The target was RNA exonuclease 4-like, from Bilateria.

Target sequence: MDCEMVGVGEQGKQSVLARVSLVNQFGNCIYDKYVKPLEPVTDYRTSVSGIRPEDIANGEDFKTVQKEVYDIVSPKNRILVGHALRNDLRVLILDHIIPKSRIRDTAIYFKKMLKGKTPSLKRLTSQLLGANIQCGEHDSVQDAKAAMMLYTMYKKKWSQRKRKLNNQLLNK

Starting nanobody (VHH), numbered sequentially rather than by an antibody scheme: EVQLVESGGGLVQAGESLRLSCAASGSTSSMLQMGWYRQPPGKQREGVAAILWWGITNYAESVKGRFAISKANAKNTVYLQMNSLRPEDTAVYYCKVRTVSGDYWGQGTQVTVSS

Predicted structure:
């Protein structure tokens, strides 16, 4: 899953959902919707978000999109994958609804693996997949696919790295 | 903009029940998630229960099976039914409403559970 956001309120400082995209485990798009904000947009953030007035003027209703996304990700056998998903879930108003045990966040995983600041999706995709994304405006379908590819490539190591850290703590 | 008024707090004995109410006014059609948070003495504020506008609920593990969140859409009111109260449930309880444009908090209501 990946979201694009626009600014509302004074100086466009408040982020709201403008696009949400979901891909399956093979990276195929299964959901891609533009969302009409309930408040006037004061900053489309187009240079990053790729969102233009025409994209969201005909966007879907937020309540409809929120419920549709919930219905896709809520089944107990599903794992939600993305990069820095907390912000995406917060603008969807689902961040307290989806259990943390069903979330796989590549930003959290690779921050621990690299022992540093939260890495960007662009950097991880370049260094670990040999591919370039976000070479201009962001595309939430491409970004969701990139996060899924990173997860799929490293998912075996995901539990092995956690187990290795715990063994180090126990052997002190 | 949404205004929230909490009621139903008080002093009760362990094992008793209370029902908290939160009446919402203003832009109530924009309410996407309603919920209850609590702040125990000397601790950080923590989530208790939430309800989405179409009825999906979520509970903190410490209150599952004892607390029930519900809403009356016609009254724009959210409730927290608190059963089998324990001394550790003692806190200030806050109503919260989430919209796409921001979050709104009530002023809080004190719940005290004596042993």
């Amino acid at each position: 899953m990946d979201c694009e956001m626009v600014g509302v309120g004074e100086q466009g400082k408040q982020s709201v959902l403008a696009r949400v995209s979901l891909v399956n485990q093979f990276g195929n798009c299964i959901y891609d919707k533009y969302v009409k904000p309930l408040e006037p947009v004061t900053d489309y953030r187009t240079s990053v978000s790729g969102i233009r007035p025409e994209d969201i003027a005909n966007g879907e209703d937020f309540k409809t999109v929120q419920k549709e996304v919930y219905d896709i990700v809520s089944p107990k056998n599903r794992i939600l994958v993305g990069h820095a998903l907390r912000n995406d879930l917060r603008v969807l108003i689902l961040d307290h609804i989806i259990p943390k045990s069903r979330i796989r966040d590549t930003a959290i995983y690779f921050k621990k693996m690299l022992k540093g600041k939260t890495p960007s999706l662009k950097r991880l995709t370049s260094q670990l997949l040999g591919a370039n994304i976000q070479c201009g405006e962001h595309d939430s379908v491409q970004d969701a696919k990139a996060a899924m590819m990173l997860y799929t490539m490293y998912k075996k190591k995901w539990s092995q790295r956690k187990r290795k850290l715990n063994n180090q703590l126990l052997n002190k | 903009e949404v205004q929230l008024v909490e009621s139903g707090g008080g002093l009760v004995q362990a094992g008793e029940s209370l029902r908290l109410s939160c009446a919402a006014s203003g832009s109530t059609s924009s309410m996407l998630q309603m919920g209850w948070y609590r702040q125990p003495p000397g601790k950080q504020r923590e989530g208790v229960a939430a309800i989405l506008w179409w009825g999906i609920t979520n509970y903190a593990e410490s209150v599952k099976g004892r607390f029930a969140i519900s809403k009356a859409n016609a009254k724009n009111t959210v409730y927290l039914q608190m059963n089998s109260l324990r001394p550790e449930d003692t806190a200030v309880y806050y109503c919260k409403v989430r919209t796409v444009s921001g979050d709104y908090w009530g002023q809080g209501t004190q719940v005290t559970v004596s042993s």

All structures and binding outcomes described here were computed, and none came from a measurement.

Round 1 combined W54E, I56K and R98K; relative to the starting sequence, predicted binding deteriorated sharply. The binder's Trp54, in CDR2, had rested against target Gln66, Lys67 and Tyr70, with Ile56 also touching that tyrosine. In CDR3, Arg98 had contacted target Ile93 and formed a salt bridge with Asp95. The variant could not be placed reliably on the target. Trading a broad aromatic ring for a carboxylate was a plausible cost, but the effects of the substitutions could not be separated. All were discarded.

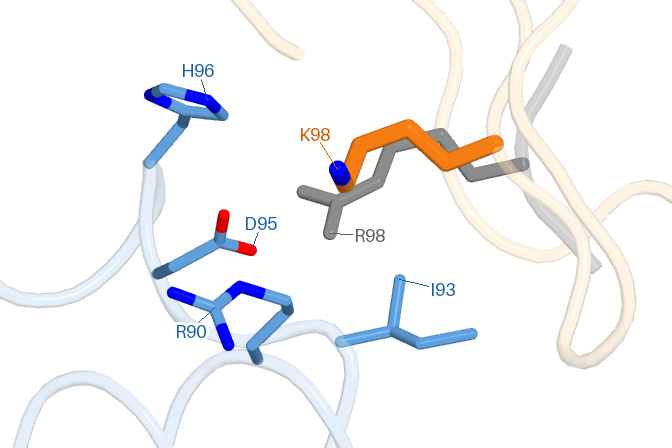
R98K beside target Arg90, Ile93, Asp95 and His96, with the old side chain gray, the new one orange and target residues blue. These views use one predicted model apiece and draw its polar contacts as dashes; a bond that most other predictions lack is treated as absent in the text.

In round 2, the model suggested that M31I, I56V and G102R left affinity higher than before. In CDR1, Ile31 grazed target Lys63, whereas methionine had made no lasting contact. Val56 kept the contact with target Tyr70, and Arg102 in CDR3 only brushed target Gln14, as glycine had. The binder's Ser101 stopped packing against target Glu39. These small shifts did not explain the gain. The variant became the parent sequence, the basis for further substitutions.

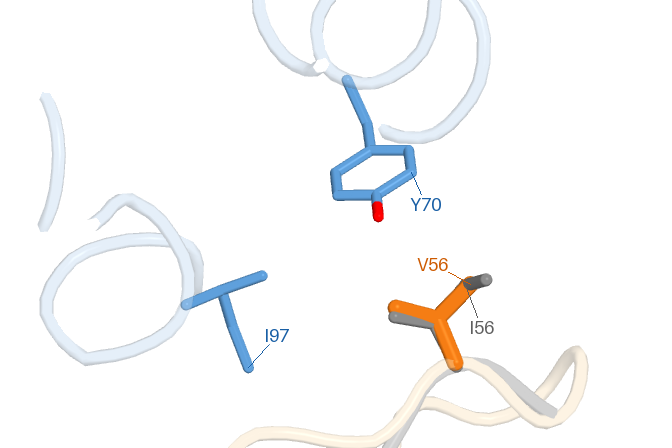
I56V with target Tyr70 and Ile97.

Predicted binding by the V100P variant, in round 3, surpassed that of the parent sequence. Valine at this CDR3 position had touched target Val16, Leu38 and Phe62, while proline kept only Leu38 and Phe62. Added contact was therefore an unlikely explanation. Proline restricts backbone rotation, and may have held the loop in a shape suited to this hydrophobic patch. Pro100 was carried forward.

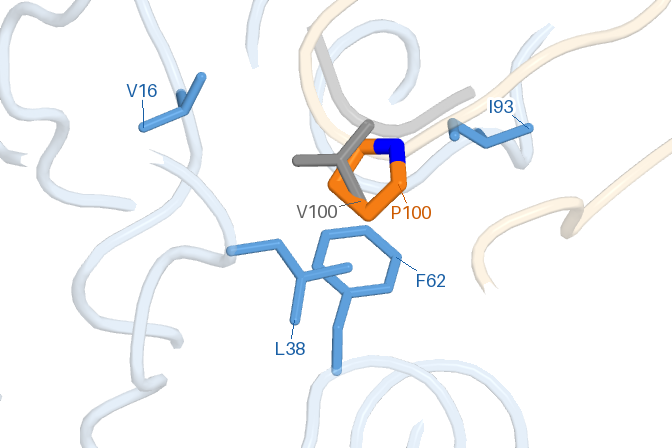
V100P among target Val16, Leu38, Phe62 and Ile93.

Round 4 turned to S101W, which hurt modelled binding. The binder's Ser101 had lain against target Glu39 and hydrogen-bonded to it, while its backbone bonded to target Gln14. Tryptophan lay against Leu38 and Glu39 but made neither bond. Its bulk may have pushed the CDR3 backbone away from Gln14, a cost that the new packing apparently did not repay. Serine was retained.

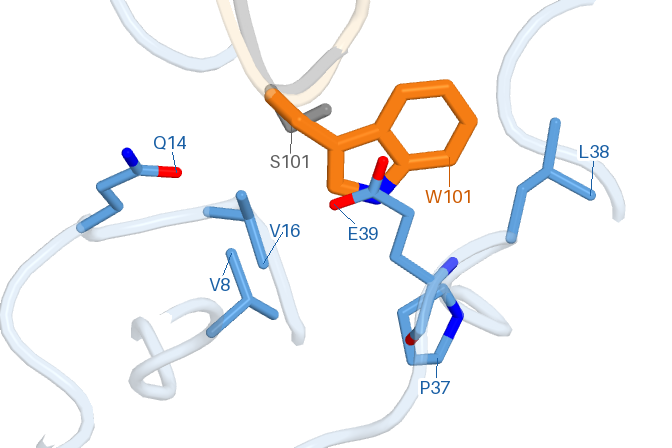
S101W with target Val8, Gln14, Val16, Pro37, Leu38 and Glu39.

Round 5 introduced L32A in CDR1; relative to the parent sequence, computed binding improved. Leucine had contacted target Phe62, Lys63, Gln66 and Ile93. Alanine reached only Ile93, but the backbone of the neighbouring binder residue, Ile31, gained a hydrogen bond to target Lys63. One reading was that leucine's particular shape had fitted awkwardly against the target helix, despite touching more of it. Ala32 joined the parent sequence.

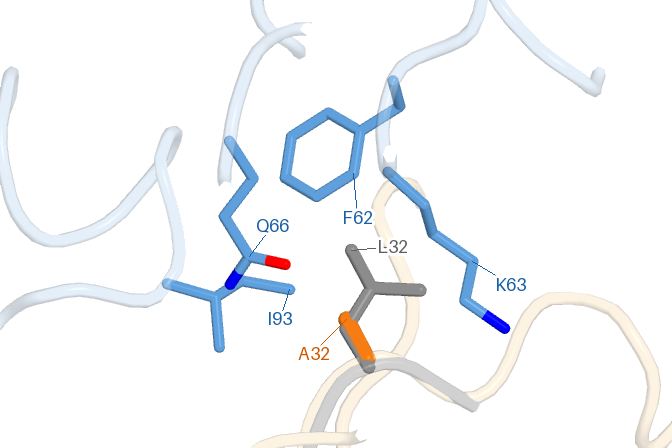
L32A facing target Phe62, Lys63, Gln66 and Ile93.

For round 6, the model indicated that A32L, Q33Y and W54N left affinity far lower than before. Asn54 held none of tryptophan's contacts with target Gln66, Lys67 and Tyr70. Leu32 reached target Phe62 and Lys63 again, and Tyr33 met Ile93 as glutamine had. The backbones of binder Ser29 and Ile31 lost their bonds to Lys63, and Trp53 came away from Lys67. New contacts from binder Tyr37 to target His96 and binder Asn58 to target Ile97 did not compensate. Restoring leucine and removing the ring at position 54 probably both loosened the hold on the helix. The set was dropped.

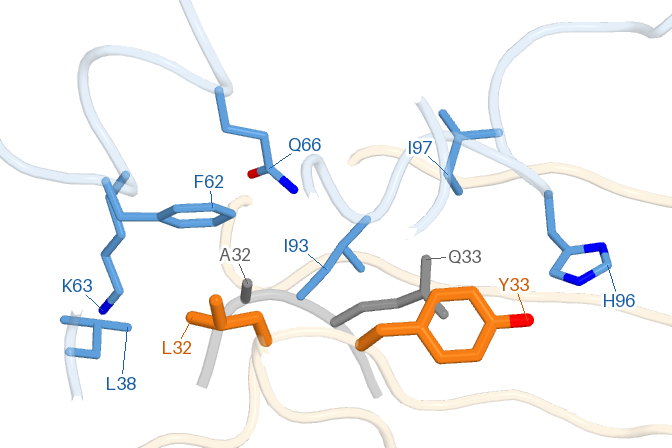
A32L and Q33Y near target Phe62, Lys63, Gln66, Ile93 and His96.

In round 7, predicted binding by the V56K variant resembled that of the parent sequence. Lysine preserved valine's contact with target Tyr70 and extended to Ile97, presumably using the hydrocarbon part of its side chain. This tolerance suggested that Lys56 had not been the main problem in round 1. Val56 stayed.

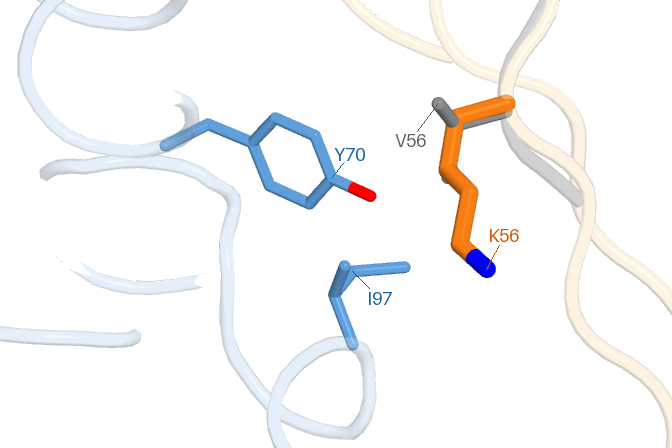
V56K alongside target Tyr70 and Ile97.

Round 8 concerned W54F, which made little difference to computed binding. Phenylalanine still covered target Lys67 and Tyr70, although it no longer reached Gln66. A smaller aromatic ring thus seemed sufficient for this stretch of helix, where a lysine's carbon chain and a tyrosine ring both offer nonpolar surface. The parent sequence kept Trp54.

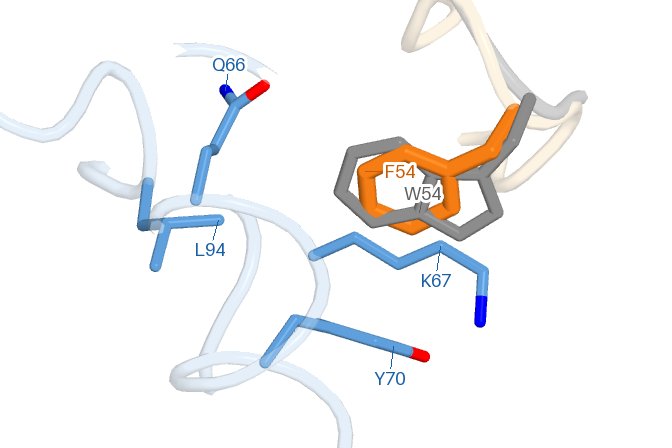
W54F with target Gln66, Lys67, Tyr70 and Leu94.

Round 9 brought together A32F, W54G and P100V; against the parent sequence, predicted binding deteriorated severely. Ala32 had touched target Ile93, Trp54 the helix around target Tyr70, and Pro100 target Leu38 and Phe62. No dependable bound structure emerged for comparison. The set put a large ring where alanine had served well, removed an aromatic side chain and reversed an earlier gain, so any of the substitutions could have contributed. None was kept.

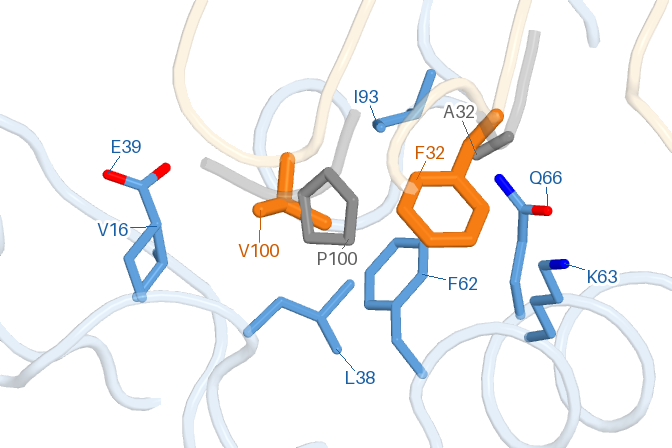
P100V and A32F near target Val16, Leu38, Phe62, Lys63 and Ile93.

According to the model, A32I, Q33L and W54F in round 10 left affinity about where it was. Ile32 added contacts with target Phe62 and Lys63, Leu33 took over glutamine's contact with target Ile93, and Phe54 again gave up target Gln66. The backbone bond from binder Ile31 to Lys63 disappeared. At least in this combination, neither that bond nor a very small residue at position 32 appeared essential. The parent sequence stood.

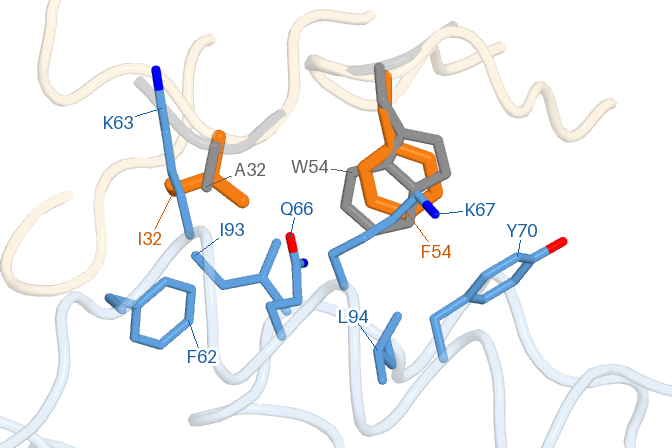
W54F and A32I with target Phe62, Lys63, Lys67, Tyr70 and Ile93.

Modelled binding by the round 11 variant, carrying S30G, W53F and D103H, was close to that of the parent sequence. In CDR2, Trp53 had leaned on target Lys63 and Lys67 and hydrogen-bonded to Gln66. Phenylalanine, which lacks the indole NH, retained only Lys63. Gly30 skimmed target Leu38 and Lys63 as serine had, and binder position 103 made no stable contact in either form. The contacts did not reveal why the losses cost so little. The substitutions were not adopted.

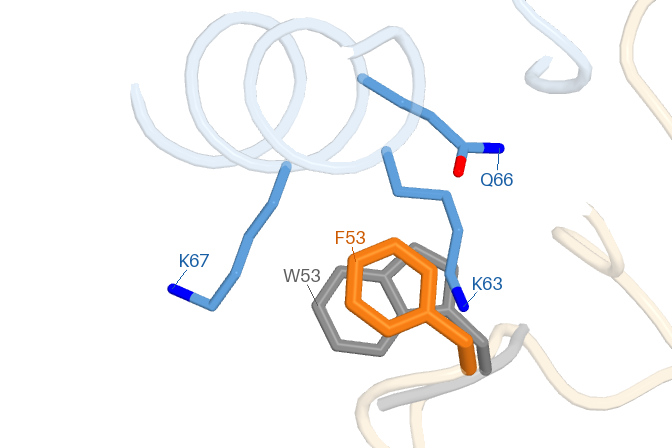
W53F beside target Lys63, Gln66 and Lys67.

Round 12 took up S101I, which did not appreciably change predicted binding. Isoleucine lost serine's hydrogen bond to target Glu39, but sat against Leu38 and Glu39 and preserved the backbone bond to target Gln14. Set beside the tryptophan result, this suggested that backbone placement mattered more here than the serine hydroxyl. Ser101 remained.

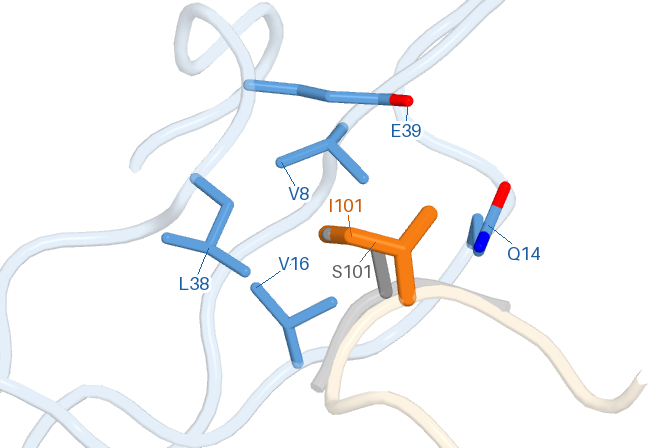
S101I among target Val8, Gln14, Val16, Leu38 and Glu39.

Round 13 tested L52A, N58D and P100Y; relative to the parent sequence, computed binding persisted essentially unchanged. Tyr100 spread beyond proline's footprint to target Val16, Leu17, Val35 and Pro37, and hydrogen-bonded to the Leu17 backbone. In CDR2, Ala52 lost leucine's contact with target Ile97, while Asp58 touched target His96 without asparagine's bond to its backbone. Binder Tyr37 gained a bond to His96, and Trp54 reached target Leu94. Gains in CDR3 may have offset losses in CDR2, although no variant isolated either. The set was left aside.

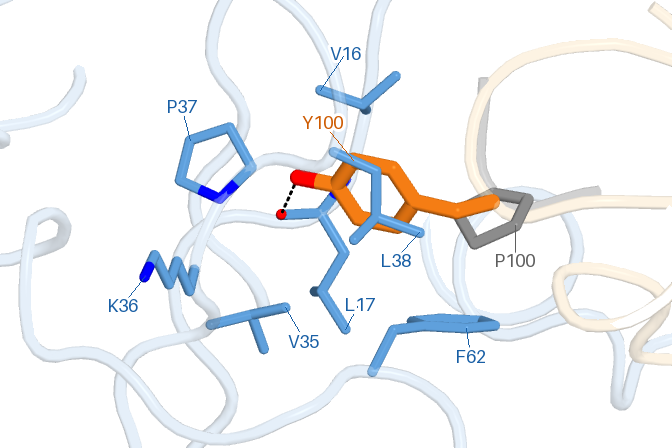
P100Y with target Val16, Leu17, Val35, Pro37, Leu38 and Phe62.

In round 14, the model suggested that S29L left affinity much as before. This CDR1 residue hydrogen-bonded to target Lys63 through its backbone, which leucine did just as serine had. The side chain seemed to contribute little, and Ser29 was kept.

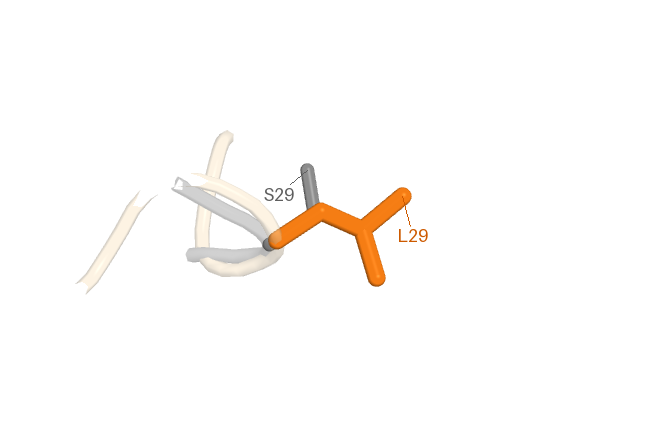
S29L, with no target residue near enough to be drawn.

With S30N, A32T and V56A in round 15, predicted binding trailed that of the parent sequence. Asn30 settled against target Leu38, and Ala56 still touched target Tyr70. Thr32 exchanged alanine's contact with target Ile93 for Phe62 and Lys63, and binder Ile31 lost its backbone bond to Lys63. Binder Leu52 shifted from target Ile97 to Tyr70, while Asn58 picked up Ile97. A polar group at position 32 or rearranged CDR2 packing could have been responsible. The variant was discarded.

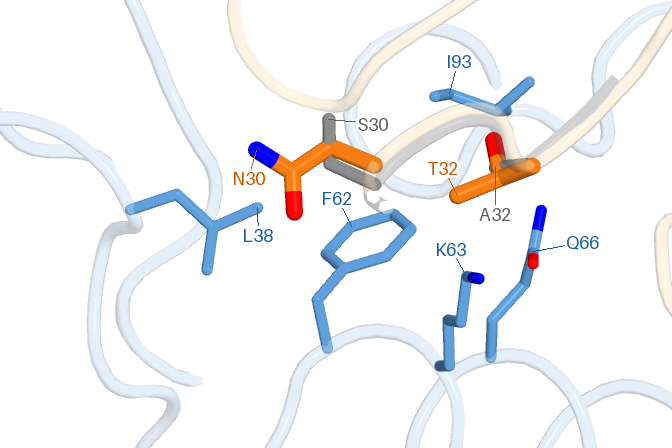
A32T and S30N near target Leu38, Phe62, Lys63, Gln66 and Ile93.

Round 16 examined S30N alone, which had no clear effect on modelled binding. Serine had only grazed target Leu38 and Lys63, whereas asparagine made firmer contact with Leu38. The preceding loss therefore more likely involved A32T, V56A or the combination. Ser30 stayed in place.

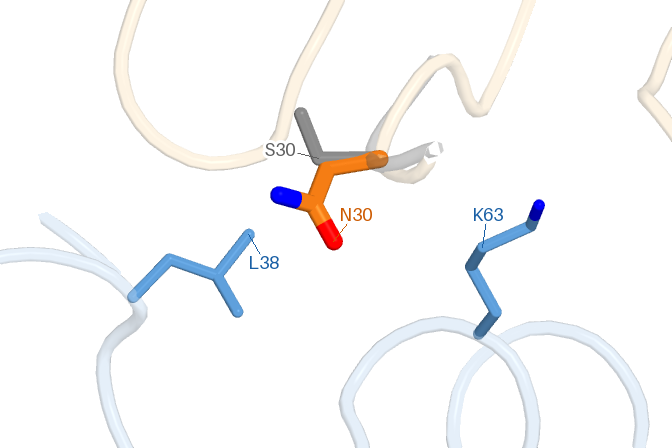
S30N beside target Leu38 and Lys63.

Round 17 introduced P100S; relative to the parent sequence, predicted binding held about level. Serine kept target Phe62 but released Leu38, while binder Ser30 gained packing against Leu38 and binder Arg102 against target Glu39. These adjustments may have compensated, and proline's rigidity was evidently not the only way to suit this site. Pro100 was retained.

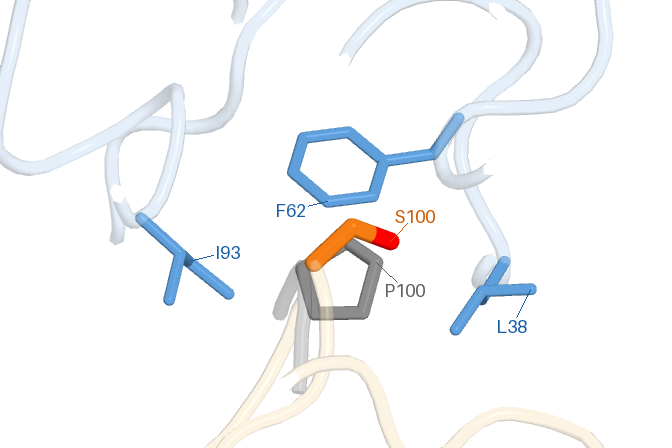
P100S with target Leu38, Phe62 and Ile93.

For round 18, the model indicated that R102Y left affinity roughly where it was. In the parent sequence, Arg102 by now formed a salt bridge with target Glu39. Tyrosine replaced this with a hydrogen bond to the same residue and lay against both Glu39 and target Gln14. A neutral donor with added packing seemed able to stand in for the charge. Arg102 was kept.

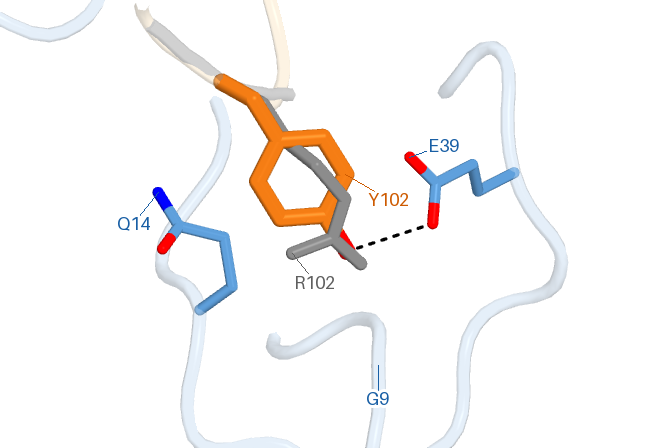
R102Y near target Gly9, Gln14 and Glu39.

The best design overall was the parent sequence established in round 5, carrying M31I, L32A, I56V, V100P and G102R. It was predicted to bind far better than the starting nanobody, and its interface was modelled with confidence.

Final sequence: EVQLVESGGGLVQAGESLRLSCAASGSTSSIAQMGWYRQPPGKQREGVAAILWWGVTNYAESVKGRFAISKANAKNTVYLQMNSLRPEDTAVYYCKVRTPSRDYWGQGTQVTVSS

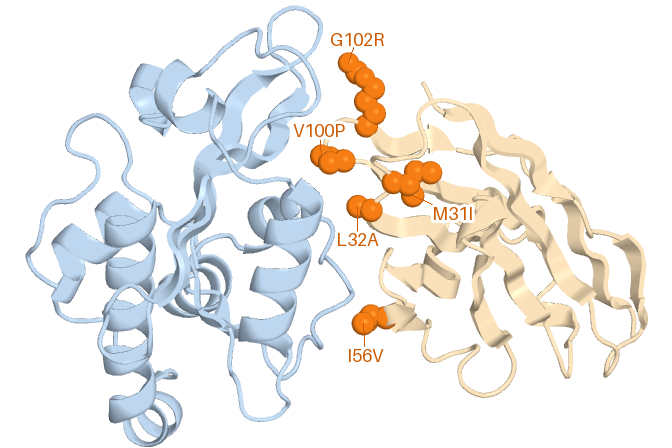
The whole final complex, with the target pale blue, the binder pale orange and the side chains that differ from the start as orange spheres.

Taken together, the predictions favored a binder that covered the target helix from Phe62 to Tyr70 and engaged the loops beside it. The helix appeared to want an aromatic residue at binder position 54, either tryptophan or phenylalanine. It was supported by Trp53, where phenylalanine was tolerated in combination, and by a side chain at 56 able to rest on target Tyr70. In CDR1, the backbones of positions 29 and 31 bonded to target Lys63, and alanine was preferred to leucine at 32, although isoleucine passed in one combination.

Along the target segment from Arg90 to Ile97, binder Arg98 bonded to the Arg90 backbone and paired with Asp95, while binder Gln33, Leu52 and Asn58 met Ile93, Ile97 and His96, respectively. None of these binder positions was varied alone. In CDR3, the predictions favored proline or serine over valine at 100, a residue at 101 that preserved the backbone bond to target Gln14, and arginine or tyrosine at 102 as a partner for target Glu39.

The clearest choices to avoid were leucine at binder position 32 and tryptophan at 101. Removing the aromatic ring at 54 also looked risky, since every large predicted loss included such a change, though always alongside other substitutions. Touching more of the target did not in itself improve predicted binding.